# Reading the interface between a minibinder and a bacterial nucleotidyl transferase

The surface this binder covers is built around an exposed β-strand, bordered by acidic side chains on short helical stretches and by a loop bearing a tyrosine. It belongs to a bacterial nucleotidyl transferase of the AbiEii/AbiGii toxin family.

Target sequence: MPDVRSAWPSATPERPAVPRRTMPGVRIDDVLAVLSALEREGVDYAVIGAMAMAAHGLDRATRDLDLFVRPSEENVARLRRALRFVFDDAAIDEITAGDLGGDYPAIRYGPPEVDFTIDLVSRLGDAFTIDDLHIVETHAGSTTIRVASPATLYRMKRDTVRGRDRDDAARLRDAFDIEE

Starting minibinder, 74 residues: MSPEEKEEAKREIYKIILRLFGEARGMLEFPPDGYIVRGWLYDDELGELVYKMARAKTLRELLEKARELERENQ

In silico complex, binder last:
């Protein structure tokens, strides 16, 4: 059946609820499947990084789904269940609360058959945890997802050595009138 | 590899990542078919970040490679 897209006259007033642009080969439906599973399992998380930027209308190409998560045994078990719903992959079992709650609070999961990685972070520096995030709920189709607020994203990026993060921080500050 | 040996290997790998790459520049990755340590370390002579990577099918092998990588970059 042909797909006729060029004949749409009226714009829907809804704002994009999920990143509108990703790297070539990353499909938004694959990202949404992960986020939907996180919501279904009651995972305590927030989307951060470039996909969170895109959810706030500040598009940036990315191959990473960055998630800030609580490193408790219960939450990480829920996280693994959500991922097992989407991916048939024994490597999911490597994601443990001991890893995320330890001295290096970040790991990367490389799921099969999609073109992105899932980066899991539980802490920034010594004391910045998920309890310090202001989280906004937004819509992606029929799914509500959790995204770090622009002010939270600004705090995460402003004191970095990467030029891209400093540029992102300036965009957030200007677009949302964030006070330092 | 026993669960206990696996956890010990991971703990040692995370320590190496922190020493070699510092905070936020390294990563232990779980692809479908093994384990990867990768990151960017600062090269004092060039004044720039340099990419380093090791991969293995087991954590025991990866730990050995990570130790070699650390020795080569001391």
């Amino acid at each position: 059946m042909p797909d006729v897209r060029s004949a749409w006259p009226s714009a829907t007033p809804e704002r994009p609820a999920v990143p509108r642009r990703t790297m070539p080969g990353v499909r938004i439906d694959d990202v949404l499947a992960v986020l939907s599973a996180l919501e279904r399992e009651g995972v305590d998380y927030a989307v951060i990084g470039a996909m969170a930027m895109a959810a706030h209308g500040l598009d940036r190409a990315t191959r990473d789904l960055d998630l800030f998560v609580r490193p408790s045994e219960e939450n990480v078990a829920r996280l693994r269940r959500a991922l097992r719903f989407v991916f048939d992959d024994a490597a999911i079992d490597e994601i443990t609360a001991g890893d995320l709650g330890g001295d290096y609070p970040a790991i990367r999961y490389g799921p099969p058959e999609v073109d992105f990685t899932i980066d899991l972070v539980s802490r920034l520096g010594d004391a910045f945890t998920i309890d310090d995030l202001h989280i906004v709920e937004t819509h992606a189709g029929s799914t509500t997802i959790r995204v770090a607020s622009p002010a939270t994203l600004y705090r995460m990026k402003r004191d970095t050595v990467r030029g891209r993060d400093r540029d992102d921080a300036a965009r957030l500050r200007d677009a949302f009138d964030i006070e330092e | 590899m026993s669960p206990e040996e696996k956890e010990e290997a991971k703990r040692e790998i995370y320590k190496i990542i922190l020493r070699l790459f510092g905070e936020a520049r390294g990563m232990l990755e779980f692809p479908p078919d093994g384990y990867i340590v990768r990151g960017w370390l600062y090269d004092d002579e060039l004044g720039e970040l340099v990419y380093k990577m090791a991969r293995a099918k087991t954590l025991r092998e990866l730990l050995e490679k990570a130790r070699e990588l650390e020795r080569e970059n001391q």

The binder's first strand pairs with the target's backbone at Arg108 and Gly110, while its first helix lies across the target's Glu94, Asp99 and Tyr104. All structures and effects on binding here are computed predictions, not measurements. Each trial makes one mutation in the incumbent, the best binder so far.

## Trial 1: L28I

Would you expect L28I, in the first strand, to help this binder engage the target?

Result: No, it is predicted to hinder engagement severely. The binder's Leu28 hydrogen-bonds to the target's Arg108, backbone to backbone, and with isoleucine the binder cannot be placed reliably. Isoleucine branches closer to the main chain and may disturb packing around the strand, though the contacts alone do not explain so large a loss.

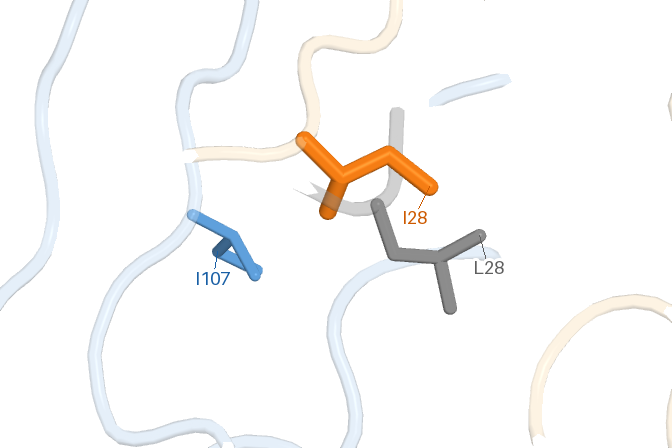
L28I beside the target's Ile107, with the old side chain in gray, the new one in orange and the target residue in blue. Dashes in these pictures mark polar contacts in a single prediction; the text counts only contacts that most of the models share.

## Trial 2: E29F

Could E29F, one step along that strand, give the binder a tighter hold?

Result: No, the predicted hold is far looser. The binder's Glu29 rests against the target's Arg108, whereas the phenylalanine variant has no dependable pose. A bulky, uncharged ring is probably a poor substitute for a carboxylate beside arginine.

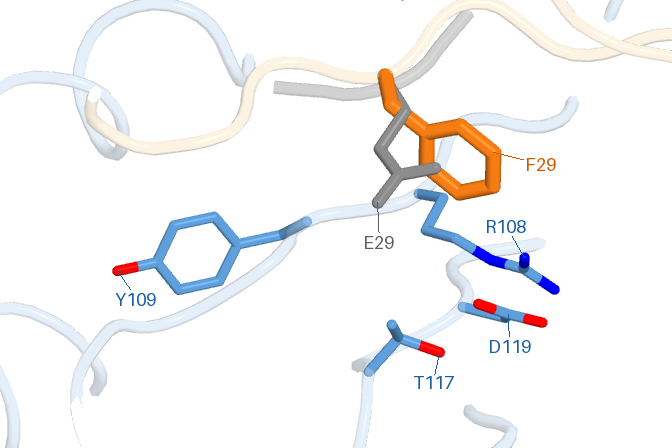
E29F laid onto the earlier design's pose, with the target's Arg108, Tyr109, Thr117 and Asp119.

## Trial 3: K10H

If K10H were made in the first helix, would binding suffer?

Result: Yes, predicted binding suffers badly. The binder's Lys10 forms salt bridges with the target's Glu94 and Asp99, and hydrogen-bonds to the Glu94 backbone. Histidine leaves the binder's placement uncertain, plausibly because it is too short and too rarely charged to span these acids.

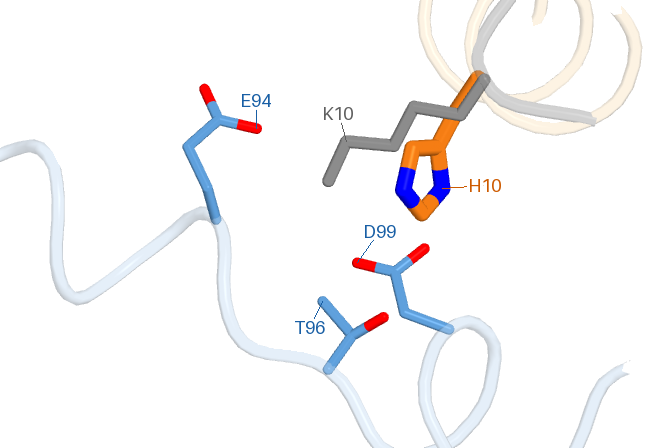
K10H laid onto the earlier design's pose, with the target's Glu94, Thr96 and Asp99.

## Trial 4: E29Q

What is your estimate: does E29Q, in the first strand, improve, impair or maintain binding?

Result: It is predicted to impair binding greatly. Glutamine nearly matches the shape of the glutamate that lies against the target's Arg108, yet no convincing complex forms. This suggests that the negative charge matters, even though the incumbent shows no salt bridge here.

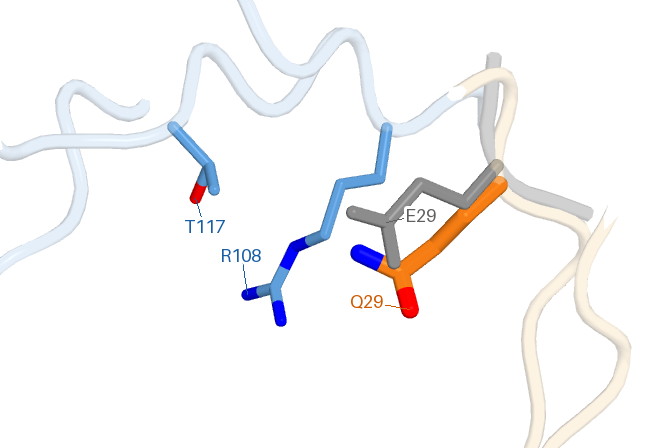
E29Q with the target's Arg108 and Thr117.

## Trial 5: F30N

Does F30N, at the end of the first strand, reduce binding?

Result: Yes, it sharply reduces predicted binding. The binder's Phe30 presses against the target's Glu94 and Ile107 while its backbone pairs with Arg108 and Gly110. Asparagine could offer the same backbone bonds, but the variant finds no reliable position, so the ring's packing probably anchors the strand.

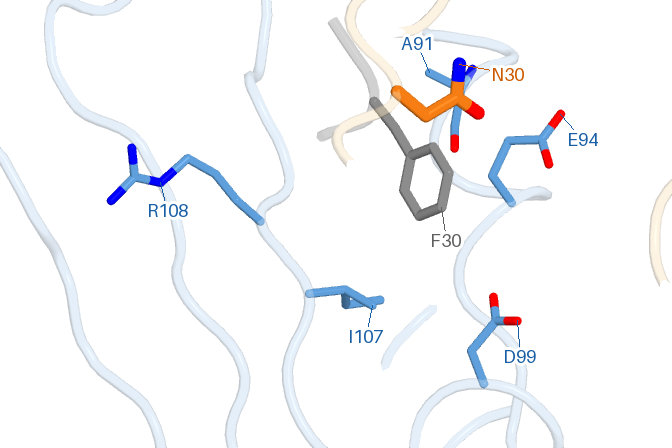
F30N laid onto the earlier design's pose, with the target's Ala91, Glu94, Asp99, Ile107 and Arg108.

## Trial 6: A24G

Would you expect A24G, in the loop before the first strand, to help the binder engage?

Result: Yes, it is predicted to help greatly, and this variant becomes the incumbent. The binder's Ala24 only grazes the target's Tyr104; glycine also brushes the target's Ala7, Trp8 and Ala11. Elsewhere, the binder's Glu7 gains a hydrogen bond to the target's Thr96, while the binder's Lys10 loses its salt bridge to the target's Glu94. Glycine permits backbone angles that alanine resists, which may let the loop settle better.

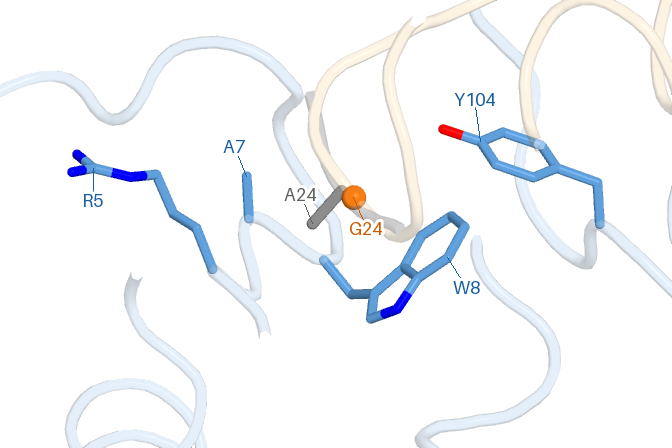
A24G, with the old binder laid onto the new pose, and the target's Arg5, Ala7, Trp8 and Tyr104.

## Trial 7: D44K

Could D44K, a charge reversal in a later loop, tighten the hold on the target?

Result: No, the modelled hold stays similar, and the mutation is not kept. Neither aspartate nor lysine makes a lasting contact with the target, which probably explains the indifference to charge.

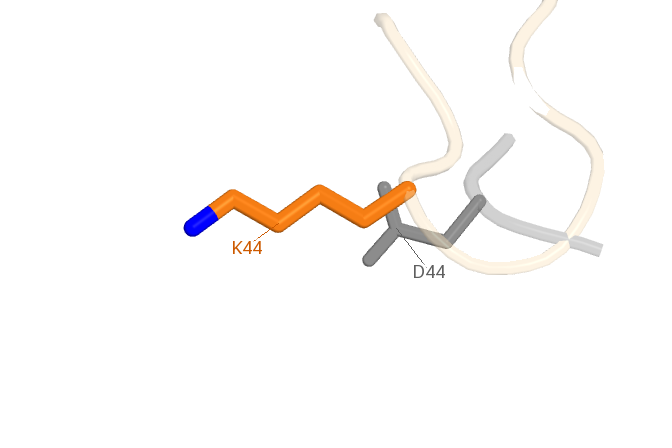
D44K, with the old binder laid onto the new pose and no target residue near enough to draw.

## Trial 8: K10R

If the first helix carried K10R, would binding suffer?

Result: Yes, binding is expected to suffer heavily. In the incumbent, Lys10 still reaches the target's Glu94 backbone and forms a salt bridge with its Asp99. Arginine keeps the charge but yields no trustworthy pose. Taken with histidine, this suggests that the site needs lysine's slim chain and compact charged tip.

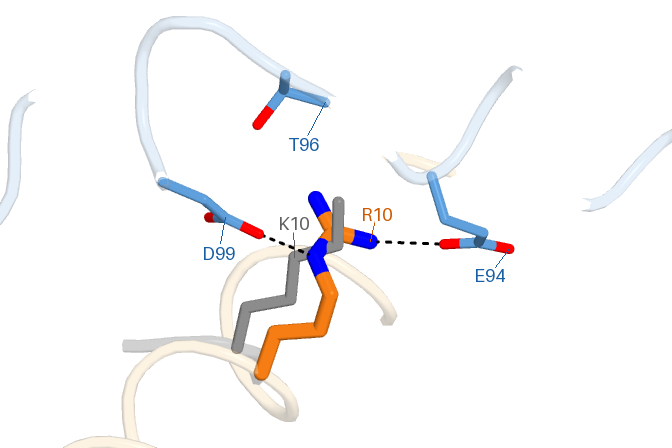
K10R with the target's Glu94, Thr96 and Asp99.

## Trial 9: L49R

Is L49R, in the third strand, more likely to improve, impair or maintain binding?

Result: It improves predicted binding and joins A24G in the incumbent. The binder's Leu49 has no consistent target contact, while the new arginine sits near the target's Arg162 and the binder shifts position. Like charges ordinarily repel, so this pairing does not explain the gain, though the shift might contribute.

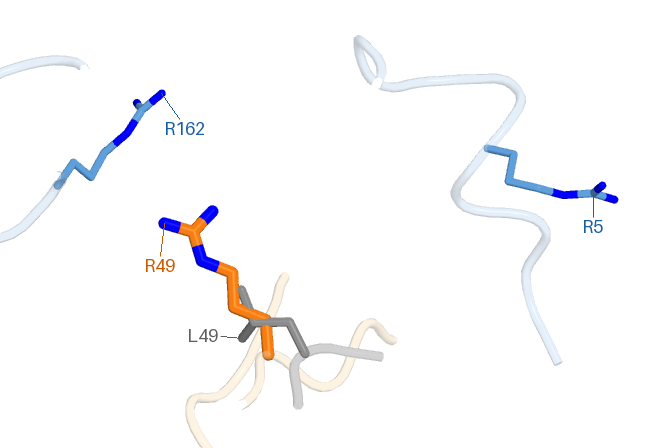
L49R with the target's Arg5 and Arg162.

## Trial 10: E29Y

Does E29Y, in the first strand, reduce binding?

Result: Yes, computed binding falls steeply. In this incumbent, Glu29 both lies against the target's Arg108 and forms a salt bridge with it; with tyrosine, the docking becomes uncertain. Phenylalanine, glutamine and tyrosine all remove the negative charge, the simplest explanation for their shared outcome.

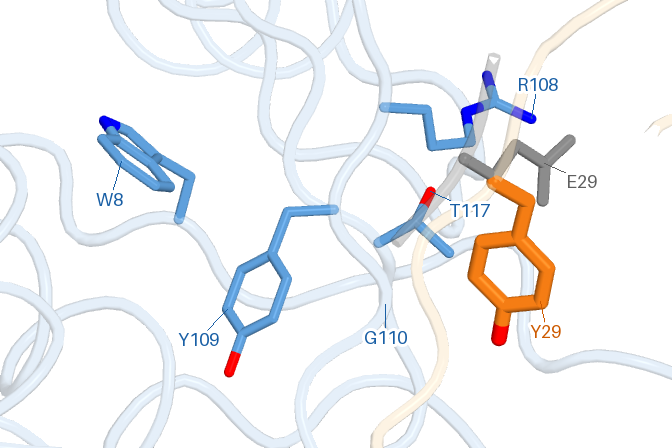
E29Y with the target's Trp8, Arg108, Tyr109, Gly110 and Thr117.

## Trial 11: G26A

Would you expect G26A, at the start of the first strand, to aid engagement?

Result: No, it is predicted to hinder engagement. Alanine keeps glycine's backbone hydrogen bond to the target's Tyr104, and the binder's Met27 even gains contact with the target's Asp119. The contacts do not account for the loss; perhaps a side chain here strains the entry into the strand.

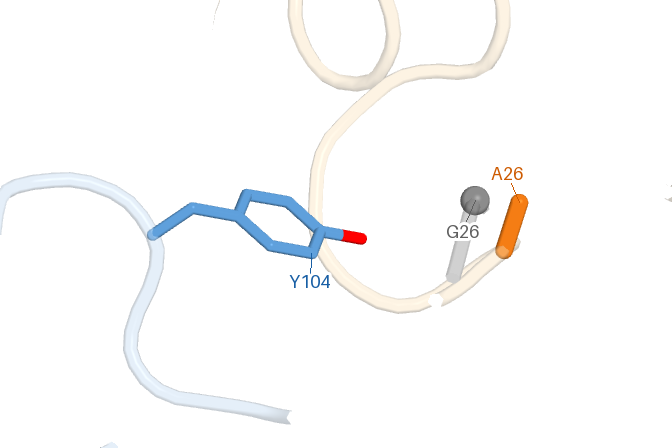
G26A with the target's Tyr104.

## Trial 12: M27L

Could M27L, also in the first strand, give a tighter hold?

Result: No, the predicted hold is much looser. Methionine and leucine both sit against the target's Ala106, Ile107 and Arg108, so no lost partner explains it. The flexible, unbranched methionine may follow this surface more closely than a forked leucine can.

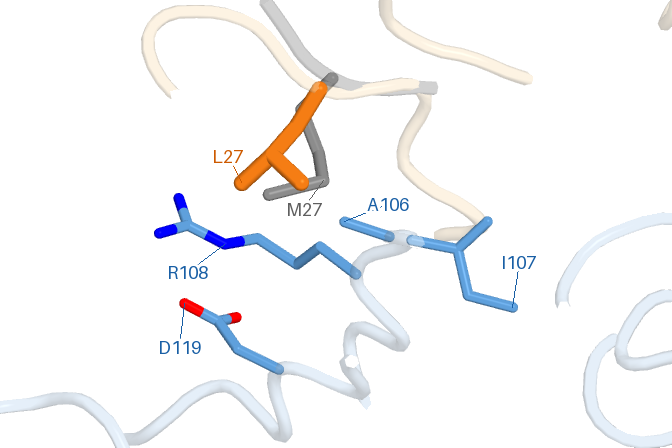
M27L with the target's Ala106, Ile107, Arg108 and Asp119.

## Trial 13: G26E

If G26E were made where the first strand begins, would binding suffer?

Result: Yes, modelled binding suffers severely. The binder's Gly26 hydrogen-bonds through its backbone to the target's Tyr104, but the glutamate variant cannot be positioned with confidence. Glutamate costs more than alanine, consistent with a site that has little room for any side chain.

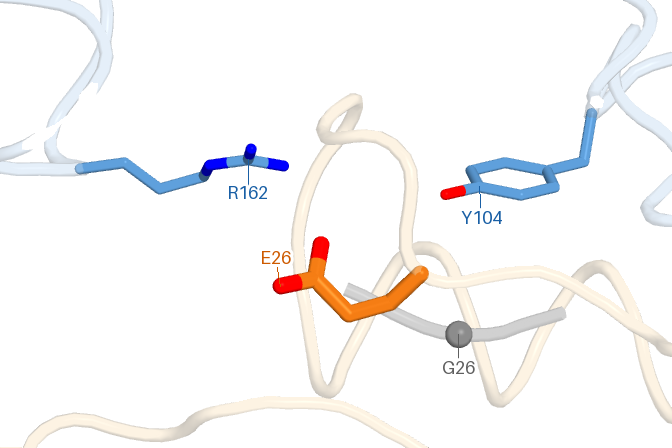
G26E with the target's Tyr104 and Arg162.

## Trial 14: L59H

Would you estimate that L59H, in the second helix, improves, impairs or maintains binding?

Result: It is expected to impair binding greatly. The binder's Leu59 only skims the target's Glu94, yet histidine leaves no credible pose. So light a contact hardly explains this; leucine may instead support the binder's own fold, where a polar ring would fit poorly.

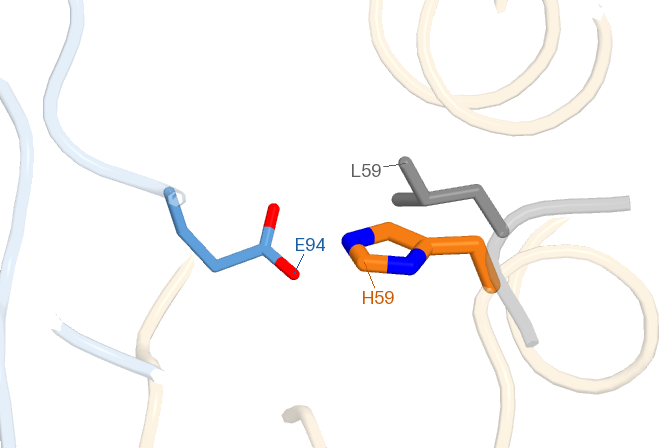
L59H with the target's Glu94.

## Trial 15: P31T

Does P31T, in the loop after the first strand, reduce binding?

Result: No, it increases predicted binding and is carried into the incumbent. The binder's Pro31 lightly meets the target's Ala91 and Gly110, and threonine brushes Asp89 as well. The binder's Lys6 and Glu7 now nestle against the target's Glu94 and Thr96, respectively. A salt bridge forms between the binder's Glu23 and the target's Arg123, while the one between the binder's Glu29 and the target's Arg108 disappears. Removing proline's rigid ring may allow these scattered adjustments.

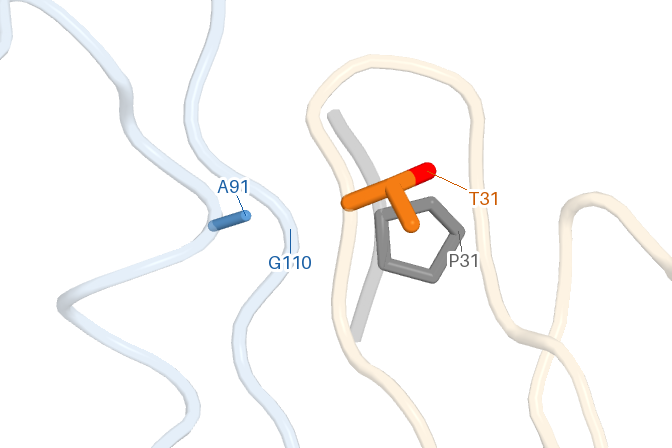
P31T with the target's Ala91 and Gly110.

## Trial 16: Y51W

Would you expect Y51W, in the third strand, to help the binder engage?

Result: No, predicted engagement seems unaffected, and the incumbent stays. Neither ring touches the target consistently. The binder's Leu18 loses contact with the target's Asp103, apparently at little cost.

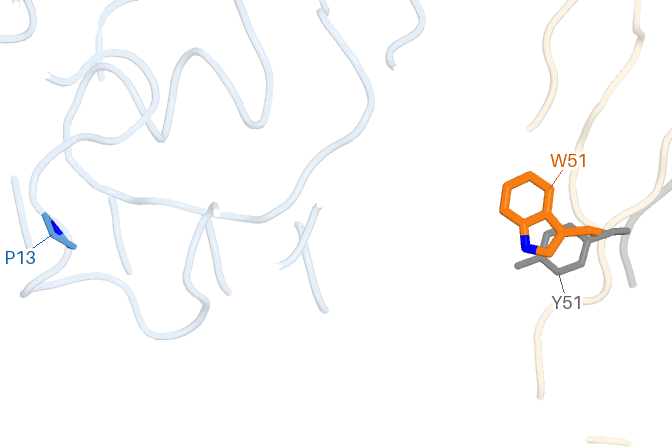
Y51W with the target's Pro13.

## Trial 17: G22V

Could G22V, in the loop after the first helix, tighten the binder's hold?

Result: No, the computed hold is looser. The binder's Gly22 has a glancing contact with the target's Tyr104, which valine lacks. The binder's Glu23 loses its salt bridge to the target's Arg123, and the binder's Arg25 comes up against the like-charged Arg162 of the target. Valine may reshape the loop, trading attraction for repulsion.

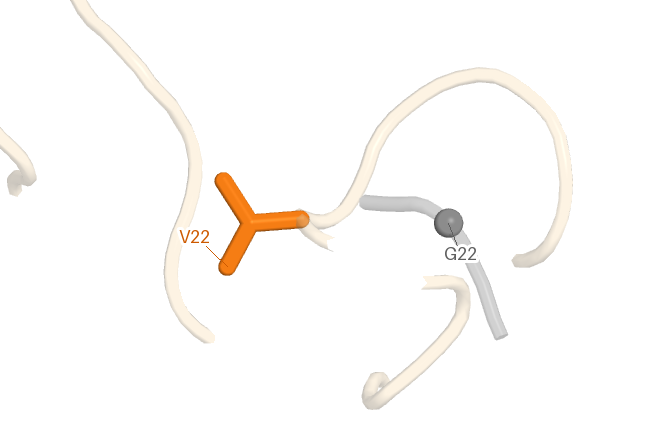
G22V, with the old binder laid onto the new pose and no target residue near enough to draw.

## What this target wants from a binder

The best design overall carries A24G/L49R/P31T. It is predicted to bind far better than the start, with a confidently modelled interface.

Final sequence: MSPEEKEEAKREIYKIILRLFGEGRGMLEFTPDGYIVRGWLYDDELGERVYKMARAKTLRELLEKARELERENQ

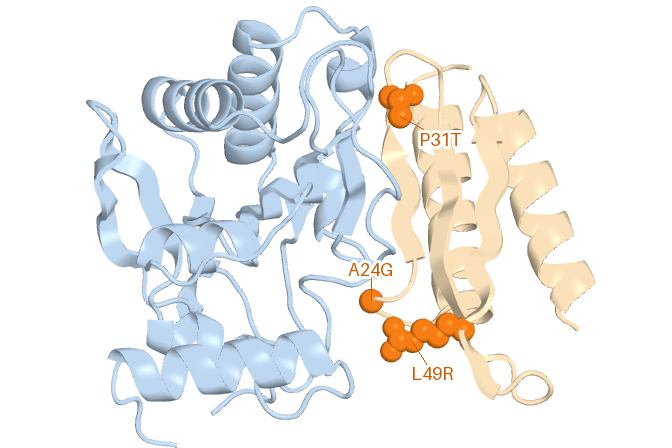
The whole final complex, with the target in pale blue, the binder in pale orange and the side chains changed by A24G/L49R/P31T as orange spheres.

The predictions favor a binder strand that pairs with the target's Arg108 and Gly110. Along it, they prefer flexible Met27 over the target's Ala106 to Arg108, leucine at position 28, acidic Glu29 beside the target's Arg108, and aromatic Phe30 against the target's Glu94 and Ile107.

On the first helix, they favor Lys10 facing the target's Glu94 and Asp99, with neither histidine nor arginine an adequate substitute. The binder's Tyr14, Ile17 and Leu18 provide a largely hydrophobic cover for the target's Tyr104, although no trial tests them.

Around these anchors, the predictions favor glycine at binder positions 22, 24 and 26, threonine at 31 and arginine at 49, while positions 44 and 51 tolerate the mutations tried. They argue against adding bulk at those glycines, neutralizing the binder's Glu29, putting a polar ring in place of its Leu59, or assuming that a similar side chain is a safe swap in the paired strand.